# Designing a minibinder against bacterial 3-oxoacyl-[acyl-carrier-protein] reductase

A phenylalanine on a loop marks the binding site on our target, bacterial 3-oxoacyl-[acyl-carrier-protein] reductase. The loop leads into a β-strand, with helices nearby. Our 76-residue minibinder lays its fourth strand alongside that target strand and gathers side chains around the phenylalanine ring. Every structure and binding effect here is computed rather than measured.

Target sequence: MIDAGFGRFINIGTNLFQNPVVPYHDYNTSKAALLSFTRNVAKELGPHGITVNMASGGLLDKTNASAATPDVVFDLIREQTPLQKVTSPEEVADAILFFASPWSRGVTGQNLIVDGGLVMN

Starting binder: SPTISFENVTDIVFKKLEDGDWSVFVFTPDGEYAFSINEKIFAKLKKQASVPMRLTLHIFKNEDGKTEVEIEVEPL

Modelled complex:
Amino acid sequence: MIDAGFGRFINIGTNLFQNPVVPYHDYNTSKAALLSFTRNVAKELGPHGITVNMASGGLLDKTNASAATPDVVFDLIREQTPLQKVTSPEEVADAILFFASPWSRGVTGQNLIVDGGLVMN
Amino acid sequence: SPTISFENVTDIVFKKLEDGDWSVFVFTPDGEYAFSINEKIFAKLKKQASVPMRLTLHIFKNEDGKTEVEIEVEPL
């Protein structure tokens, strides 16, 4: 239960494809900016008992929009991903629910990448 | 007092959590965000939410030292 009516804040990474083949300087800069924002807000809201975290994702399977994505792209991601799958929206939702739950009460200012291991920090 | 502003919310989705709180998903051109709210704040936000909108959360400590949140919705 959240006493103040507002609790755990999660920055959800963009729907941008976070494939390691993406050239990288602008991608790394944008991710660094979002992480810096997450960390700064985590420090500001910590005294209020509010955690602030970031969940980053990639291409998601089984969405209405994913019907337009070529099968070869899904095959490529699946083959290159340690979990040998394209991440589902449910898997991203599970990570967001973890951050929204009391189970993450000791975690703030962190980025969790939900992509089956395709991108590792 | 911290203030969180979403300048152009294009969609908003609510999901009830098993502990009775709510997860709120906020969609903007600049990114996607989620946060947890209790039932009291959910009722206020659900009633006021009208996309597209600016959504502002004011987080502050009241006179008793307890954290409170005020929601402002501004239709665009």
């Amino acid at each position: 239960m959240i006493d103040a009516g507002f609790g755990r804040f999660i920055n959800i990474g963009t729907n941008l494809f976070q494939n390691p083949v993406v050239p990288y300087h602008d991608y790394n800069t944008s991710k660094a900016a979002l992480l810096s924002f997450t960390r700064n807000v985590a420090k500001e809201l910590g005294p209020h008992g509010i955690t602030v975290n970031m969940a980053s994702g990639g291409l998601l399977d089984k969405t209405n929009a994913s019907a337009a994505t070529p099968d070869v792209v899904f095959d490529l991601i699946r083959e290159q991903t340690p979990l040998q799958k394209v991440t589902s929206p449910e898997e991203v939702a599970d990570a967001i629910l973890f951050f929204a739950s009391p189970w993450s009460r000791g975690v703030t200012g962190q980025n969790l990448i939900v992509d089956g291991g395709l991108v590792m920090n | 007092s911290p203030t969180i502003s979403f300048e152009n919310v294009t969609d908003i989705v609510f999901k009830k959590l098993e502990d009775g709180d709510w997860s709120v998903f906020v969609f903007t051109p600049d990114g996607e965000y989620a946060f947890s709210i209790n039932e009291k704040i959910f009722a206020k936000l659900k009633k006021q939410a009208s996309v597209p909108m600016r959504l502002t959360l004011h987080i502050f400590k009241n006179e008793d030292g307890k954290t409170e949140v005020e929601i402002e919705v501004e239709p665009l």

Each trial makes one change to the reference, the best design so far, which is initially the starting binder. The loop phenylalanine is target F6.

## Around the phenylalanine loop

What happens with F60E, which puts a charge on binder strand 5 in place of a ring that only grazes target H48? The variant ranks about the same, and the reference stays. Glutamate is just as marginal a neighbour of H48, so this position probably contributes little to the interface.

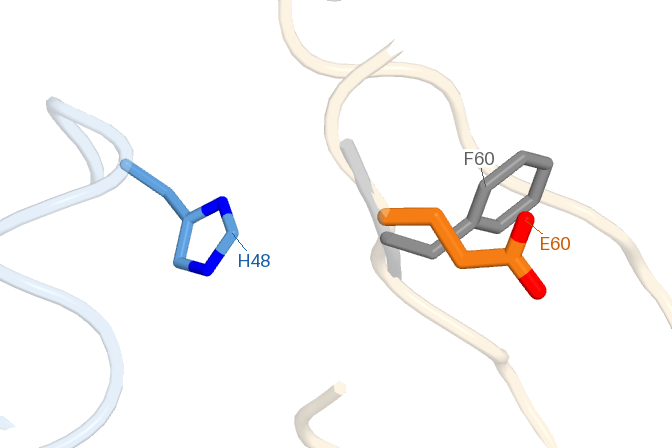
Binder change F60E beside target H48, with the old side chain in gray, the new one in orange and the target in blue. Only one of the repeated predictions is pictured each time, with dashes for its possible hydrogen bonds; the discussion ignores those that don't recur across predictions.

Binder I37, on strand 4, makes only glancing contact with target I2, G5 and F6, so how does I37Y fare? Predicted affinity is lower. The variant cannot be placed reliably on the target, leaving no new contacts to inspect. Perhaps the large, polar-tipped ring disturbs packing that holds the pairing strand in position.

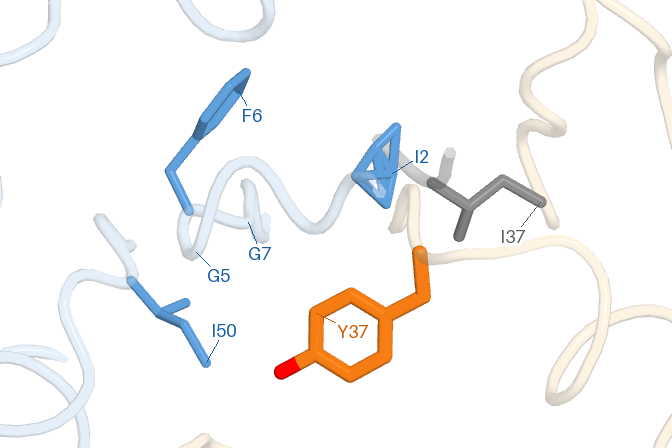
Binder change I37Y with target I2, G5, F6, G7 and I50.

Just beyond that strand, binder loop residue N38 rests against target G5 and forms a backbone hydrogen bond with it. Does shortening it through N38S matter? The ranking hardly moves, and the change is not kept. Serine preserves both interactions, plausibly because a bond between backbones does not need asparagine's side-chain amide.

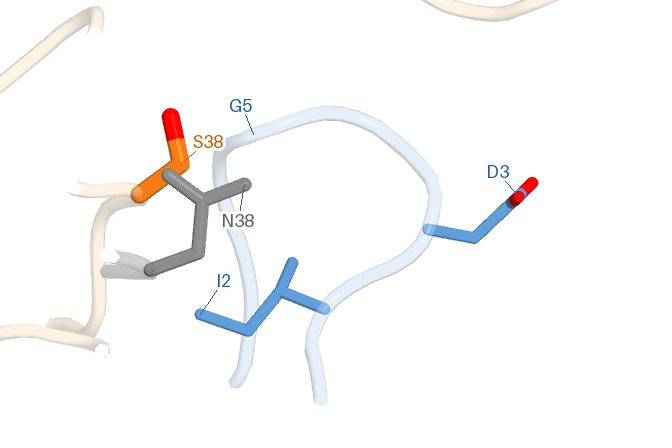
Binder change N38S with target I2, D3 and G5.

On binder strand 6, V69 lies against target F6. What if V69Y offers that ring an aromatic partner? This is predicted to weaken binding, and no dependable bound arrangement emerges. Aromatic rings can pack well together, but tyrosine may need more room than a valine site provides.

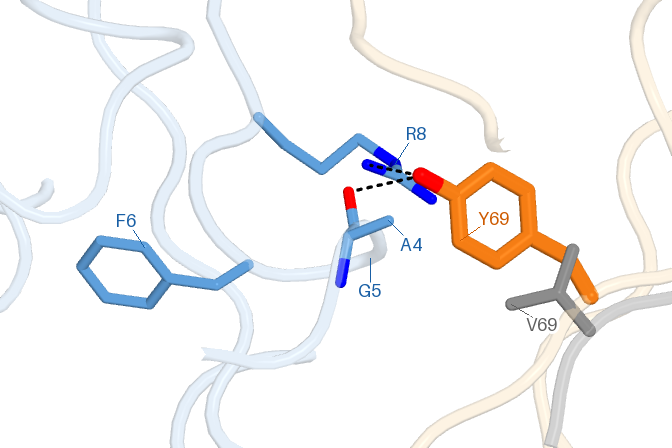
Binder change V69Y with target A4, G5, F6 and R8.

Binder F35 reaches from strand 4 to target F6 and F9. What would you expect from F35R? It ranks worse, with the binder's placement left uncertain. The likely cost is the exchange of a hydrophobic ring for a charge, which is hard to bury among nonpolar neighbours.

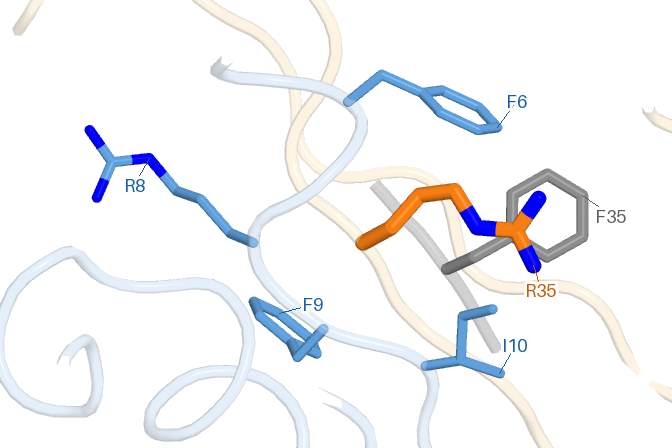
Binder change F35R with target F6, R8, F9 and I10.

And what does arginine do on strand 5, where I59R replaces a binder isoleucine nestled among target F6, L45, H48 and I50? Predicted affinity falls, and the modelled complex is too uncertain to read. This patch is largely nonpolar, so it probably suits a compact hydrocarbon better than a long, charged side chain.

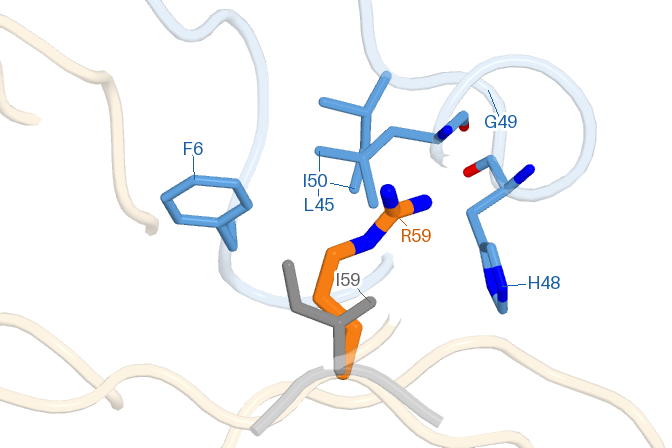
Binder change I59R, overlaid on the reference's pose, with target F6, L45, H48, G49 and I50.

## The margins of the interface

Binder D21, on strand 3, touches target M1 and I2 and hydrogen-bonds to the backbone of I2. Does the extra methylene of D21E make a difference? Predicted affinity is essentially unchanged, so aspartate stays. Glutamate makes the same contacts and hydrogen bond, suggesting that this end of the target chain accommodates either length.

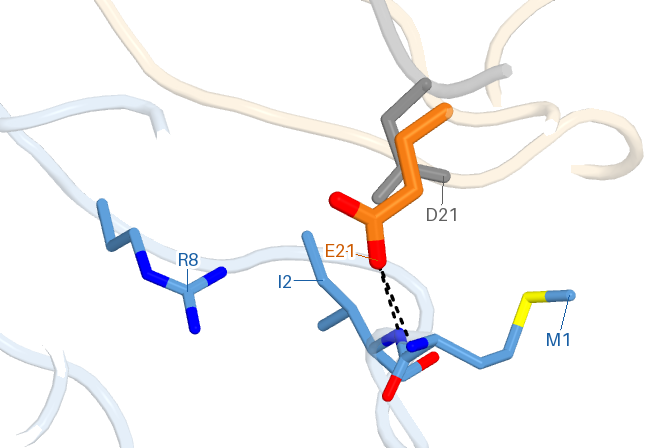
Binder change D21E with target M1, I2 and R8.

On strand 4, binder E32 pairs its backbone with target I12 and also leans on that residue. How does E32T, shorter and uncharged, compare? It ranks level with the reference and is not adopted. Threonine keeps both interactions, although binder A34 loses its packing against target I10, and binder S36 its backbone bond to target R8. The pairing at position 32 appears to depend little on the side chain.

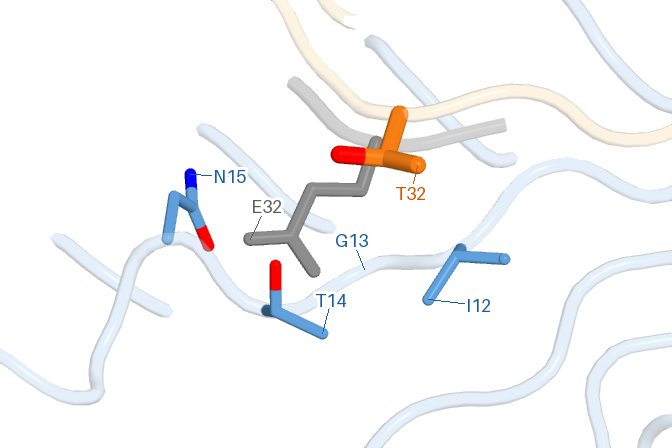
Binder change E32T with target I12, G13, T14 and N15.

Binder T67, on strand 6, contacts target A4 and H48 and forms a hydrogen bond with the histidine. What follows when T67I makes it wholly nonpolar? The design ranks worse and yields no trustworthy bound structure. Isoleucine retains the branching but adds bulk and lacks the hydroxyl, so crowding or a lost polar contact could be responsible.

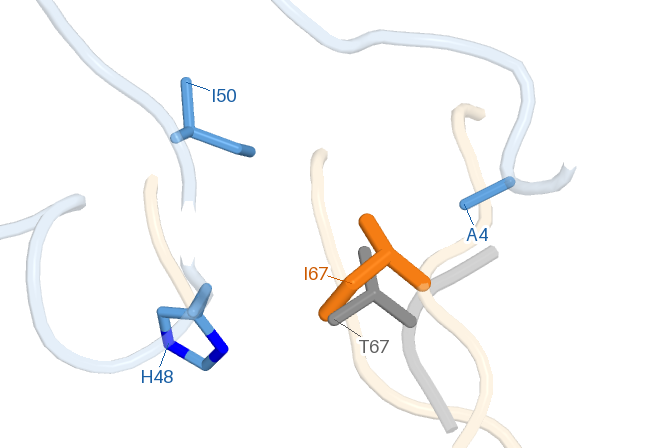
Binder change T67I with target A4, H48 and I50.

## Along the paired strands and the neighbouring helix

Return to binder I37, which skims target I2, G5 and F6. How does a flexible, polar replacement, I37Q, behave? It is predicted to weaken binding, again without a reliable placement. The sparse target contacts explain neither this result nor that of tyrosine. Both would fit a role for isoleucine's branched, hydrophobic shape in supporting the binder's own structure.

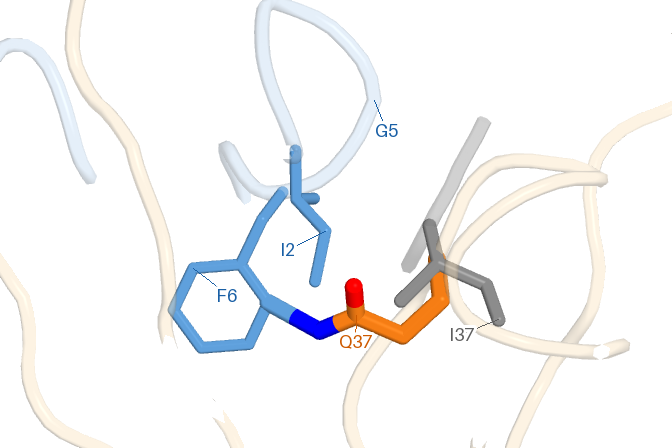
Binder change I37Q with target I2, G5 and F6.

What about E32M, which puts a long, nonpolar side chain where the binder's glutamate pairs with and touches target I12? There is no appreciable shift in rank, and the reference stands. Methionine keeps those interactions and reaches target F17, while binder I4 gains contact with target V41, and binder S36 with target I2. With glutamate, threonine and methionine ranking alike, the backbone seems to do the work here.

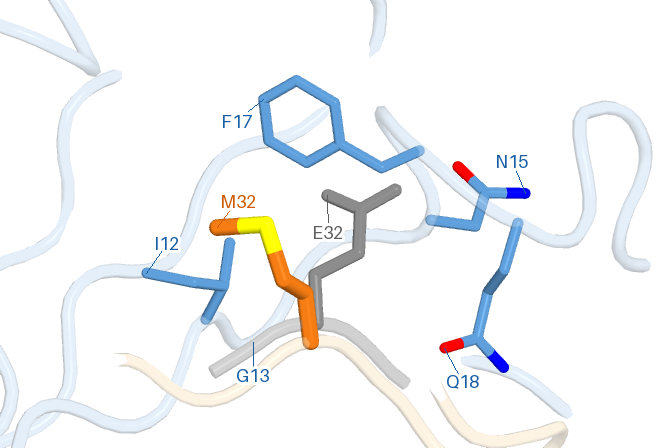
Binder change E32M with target I12, G13, N15, F17 and Q18.

Further along strand 4, binder A34 touches target I10 and hydrogen-bonds with it, backbone to backbone. What does the much larger side chain of A34W bring? Predicted affinity stays about where it was, and alanine is retained. Tryptophan preserves the I10 interactions and spreads onto target R8, I96 and A100, but binder D21 loses its hydrogen bond to target I2. The gains and the loss may offset each other.

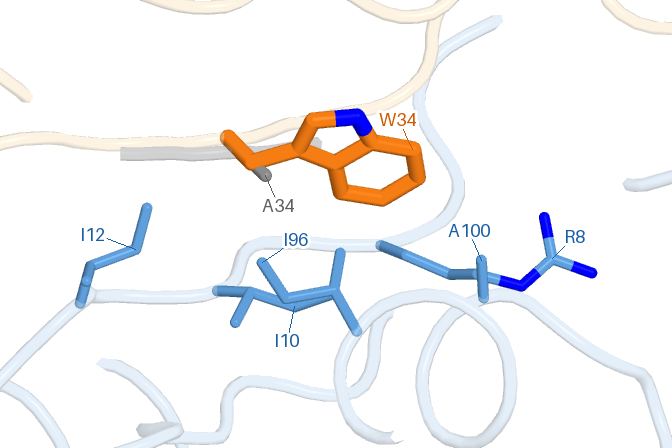
Binder change A34W with target R8, I10, I12, I96 and A100.

On the same strand, binder S36 makes backbone hydrogen bonds with target G7 and R8. Where does S36V land? It ranks far better and becomes the reference. Valine retains the bond to G7, though not the one to R8, and packs against target I2, R8 and A100. Binder D19 also gains a hydrogen bond to the backbone of target M1. Valine favors strand conformations, and it probably covers nonpolar surface that serine leaves poorly filled.

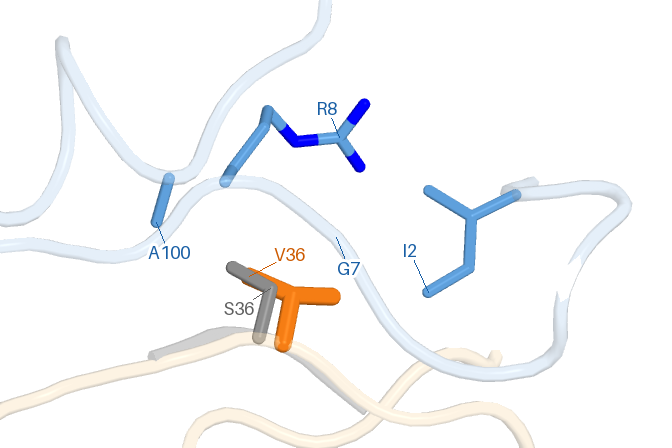
Binder change S36V with target I2, G7, R8 and A100.

With V36 in place, binder A34 still pairs with and touches target I10. How does A34F perform in this setting? Predicted affinity is lower than for the new reference. The ring adds contacts with target I96 and A100 while the I10 interactions persist. However, binder F25 shifts from target I96 to I12, binder V36 loses target A100, and binder I59 loses target I50. Unlike the earlier tryptophan, this ring has V36 for a neighbour, and it may compete for surface that is already well occupied.

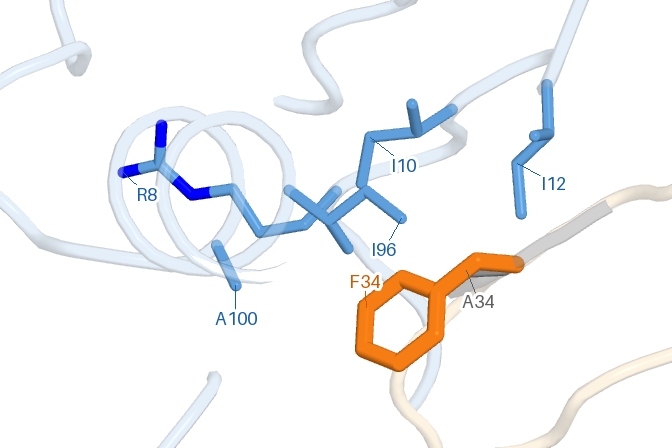
Binder change A34F with target R8, I10, I12, I96 and A100.

Binder S23, on strand 3, has no consistent contact with the target. What comes of S23L? The change is predicted to strengthen binding greatly, and it joins V36 in the reference. Leucine reaches A100 on a target helix, which binder V36 also touches. It likely extends the same hydrophobic patch across a gap that serine is too short to span.

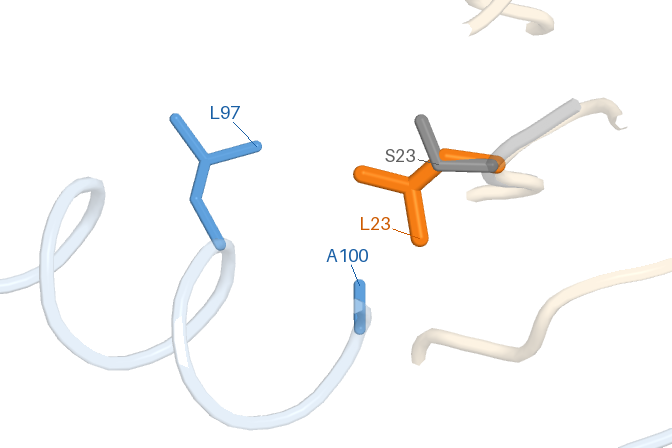
Binder change S23L with target L97 and A100.

Now that the binder carries L23 and V36, what is the effect of A34Q, an amide side chain in place of the alanine against target I10? The variant ranks far worse, so alanine remains. Glutamine keeps the backbone bond and touches target I10 and I12, while binder F25 loses contact with target I96. Burying a polar group here is probably costly. Together with the aromatic trials, this suggests that position 34 tolerates bulk beside S36 but has less room once its neighbours grow.

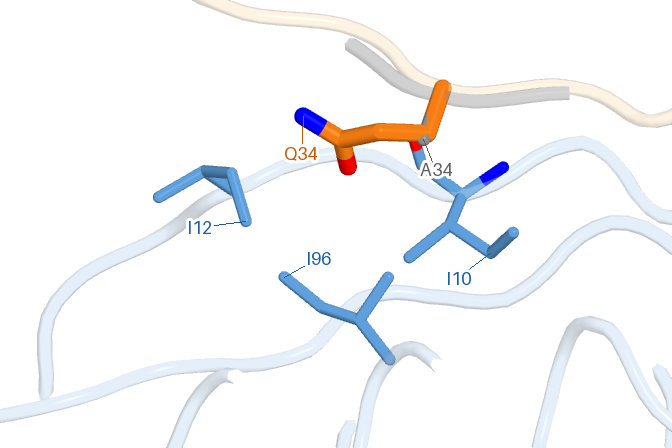
Binder change A34Q with target I10, I12 and I96.

## The interface as a whole

The best design carries S36V and S23L. It ranks far better than the start, and its interface is predicted with confidence.

Final binder: SPTISFENVTDIVFKKLEDGDWLVFVFTPDGEYAFVINEKIFAKLKKQASVPMRLTLHIFKNEDGKTEVEIEVEPL

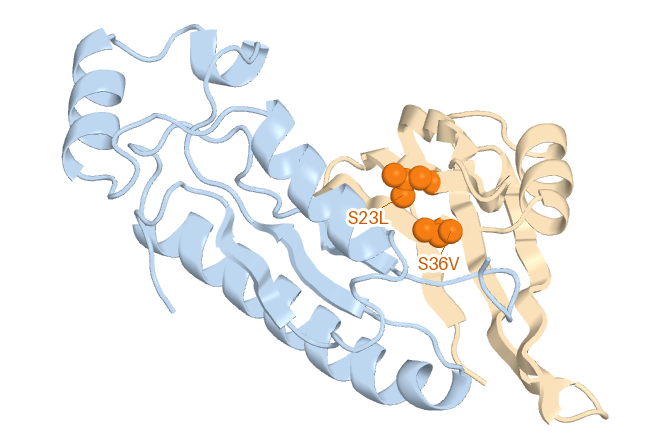
The final complex, with the target in pale blue, the binder in pale orange and the changed binder side chains L23 and V36 as orange spheres.

So what does this target want from a binder? The predictions favor a strand and adjoining loop, binder positions 32 to 38, whose backbone pairs with target I12, I10, G7 and G5. Beside that pairing they favor medium-sized hydrophobic side chains, valine at 36 and leucine at 23, meeting at target A100. With those in place, a small alanine at binder position 34 is preferred over phenylalanine or glutamine.

Around target F6 and H48, the predictions favor keeping the binder's aromatic F35, its branched, nonpolar I37, I59 and V69, and its small, hydrogen-bonding T67. They argue against arginine at 35 or 59, tyrosine at 37 or 69, glutamine at 37 and isoleucine at 67. Binder positions 21, 32, 38 and 60 accept the replacements tried, with no clear predicted gain. Added hydrophobic bulk appears most useful where it fills a gap without displacing a neighbour's contacts.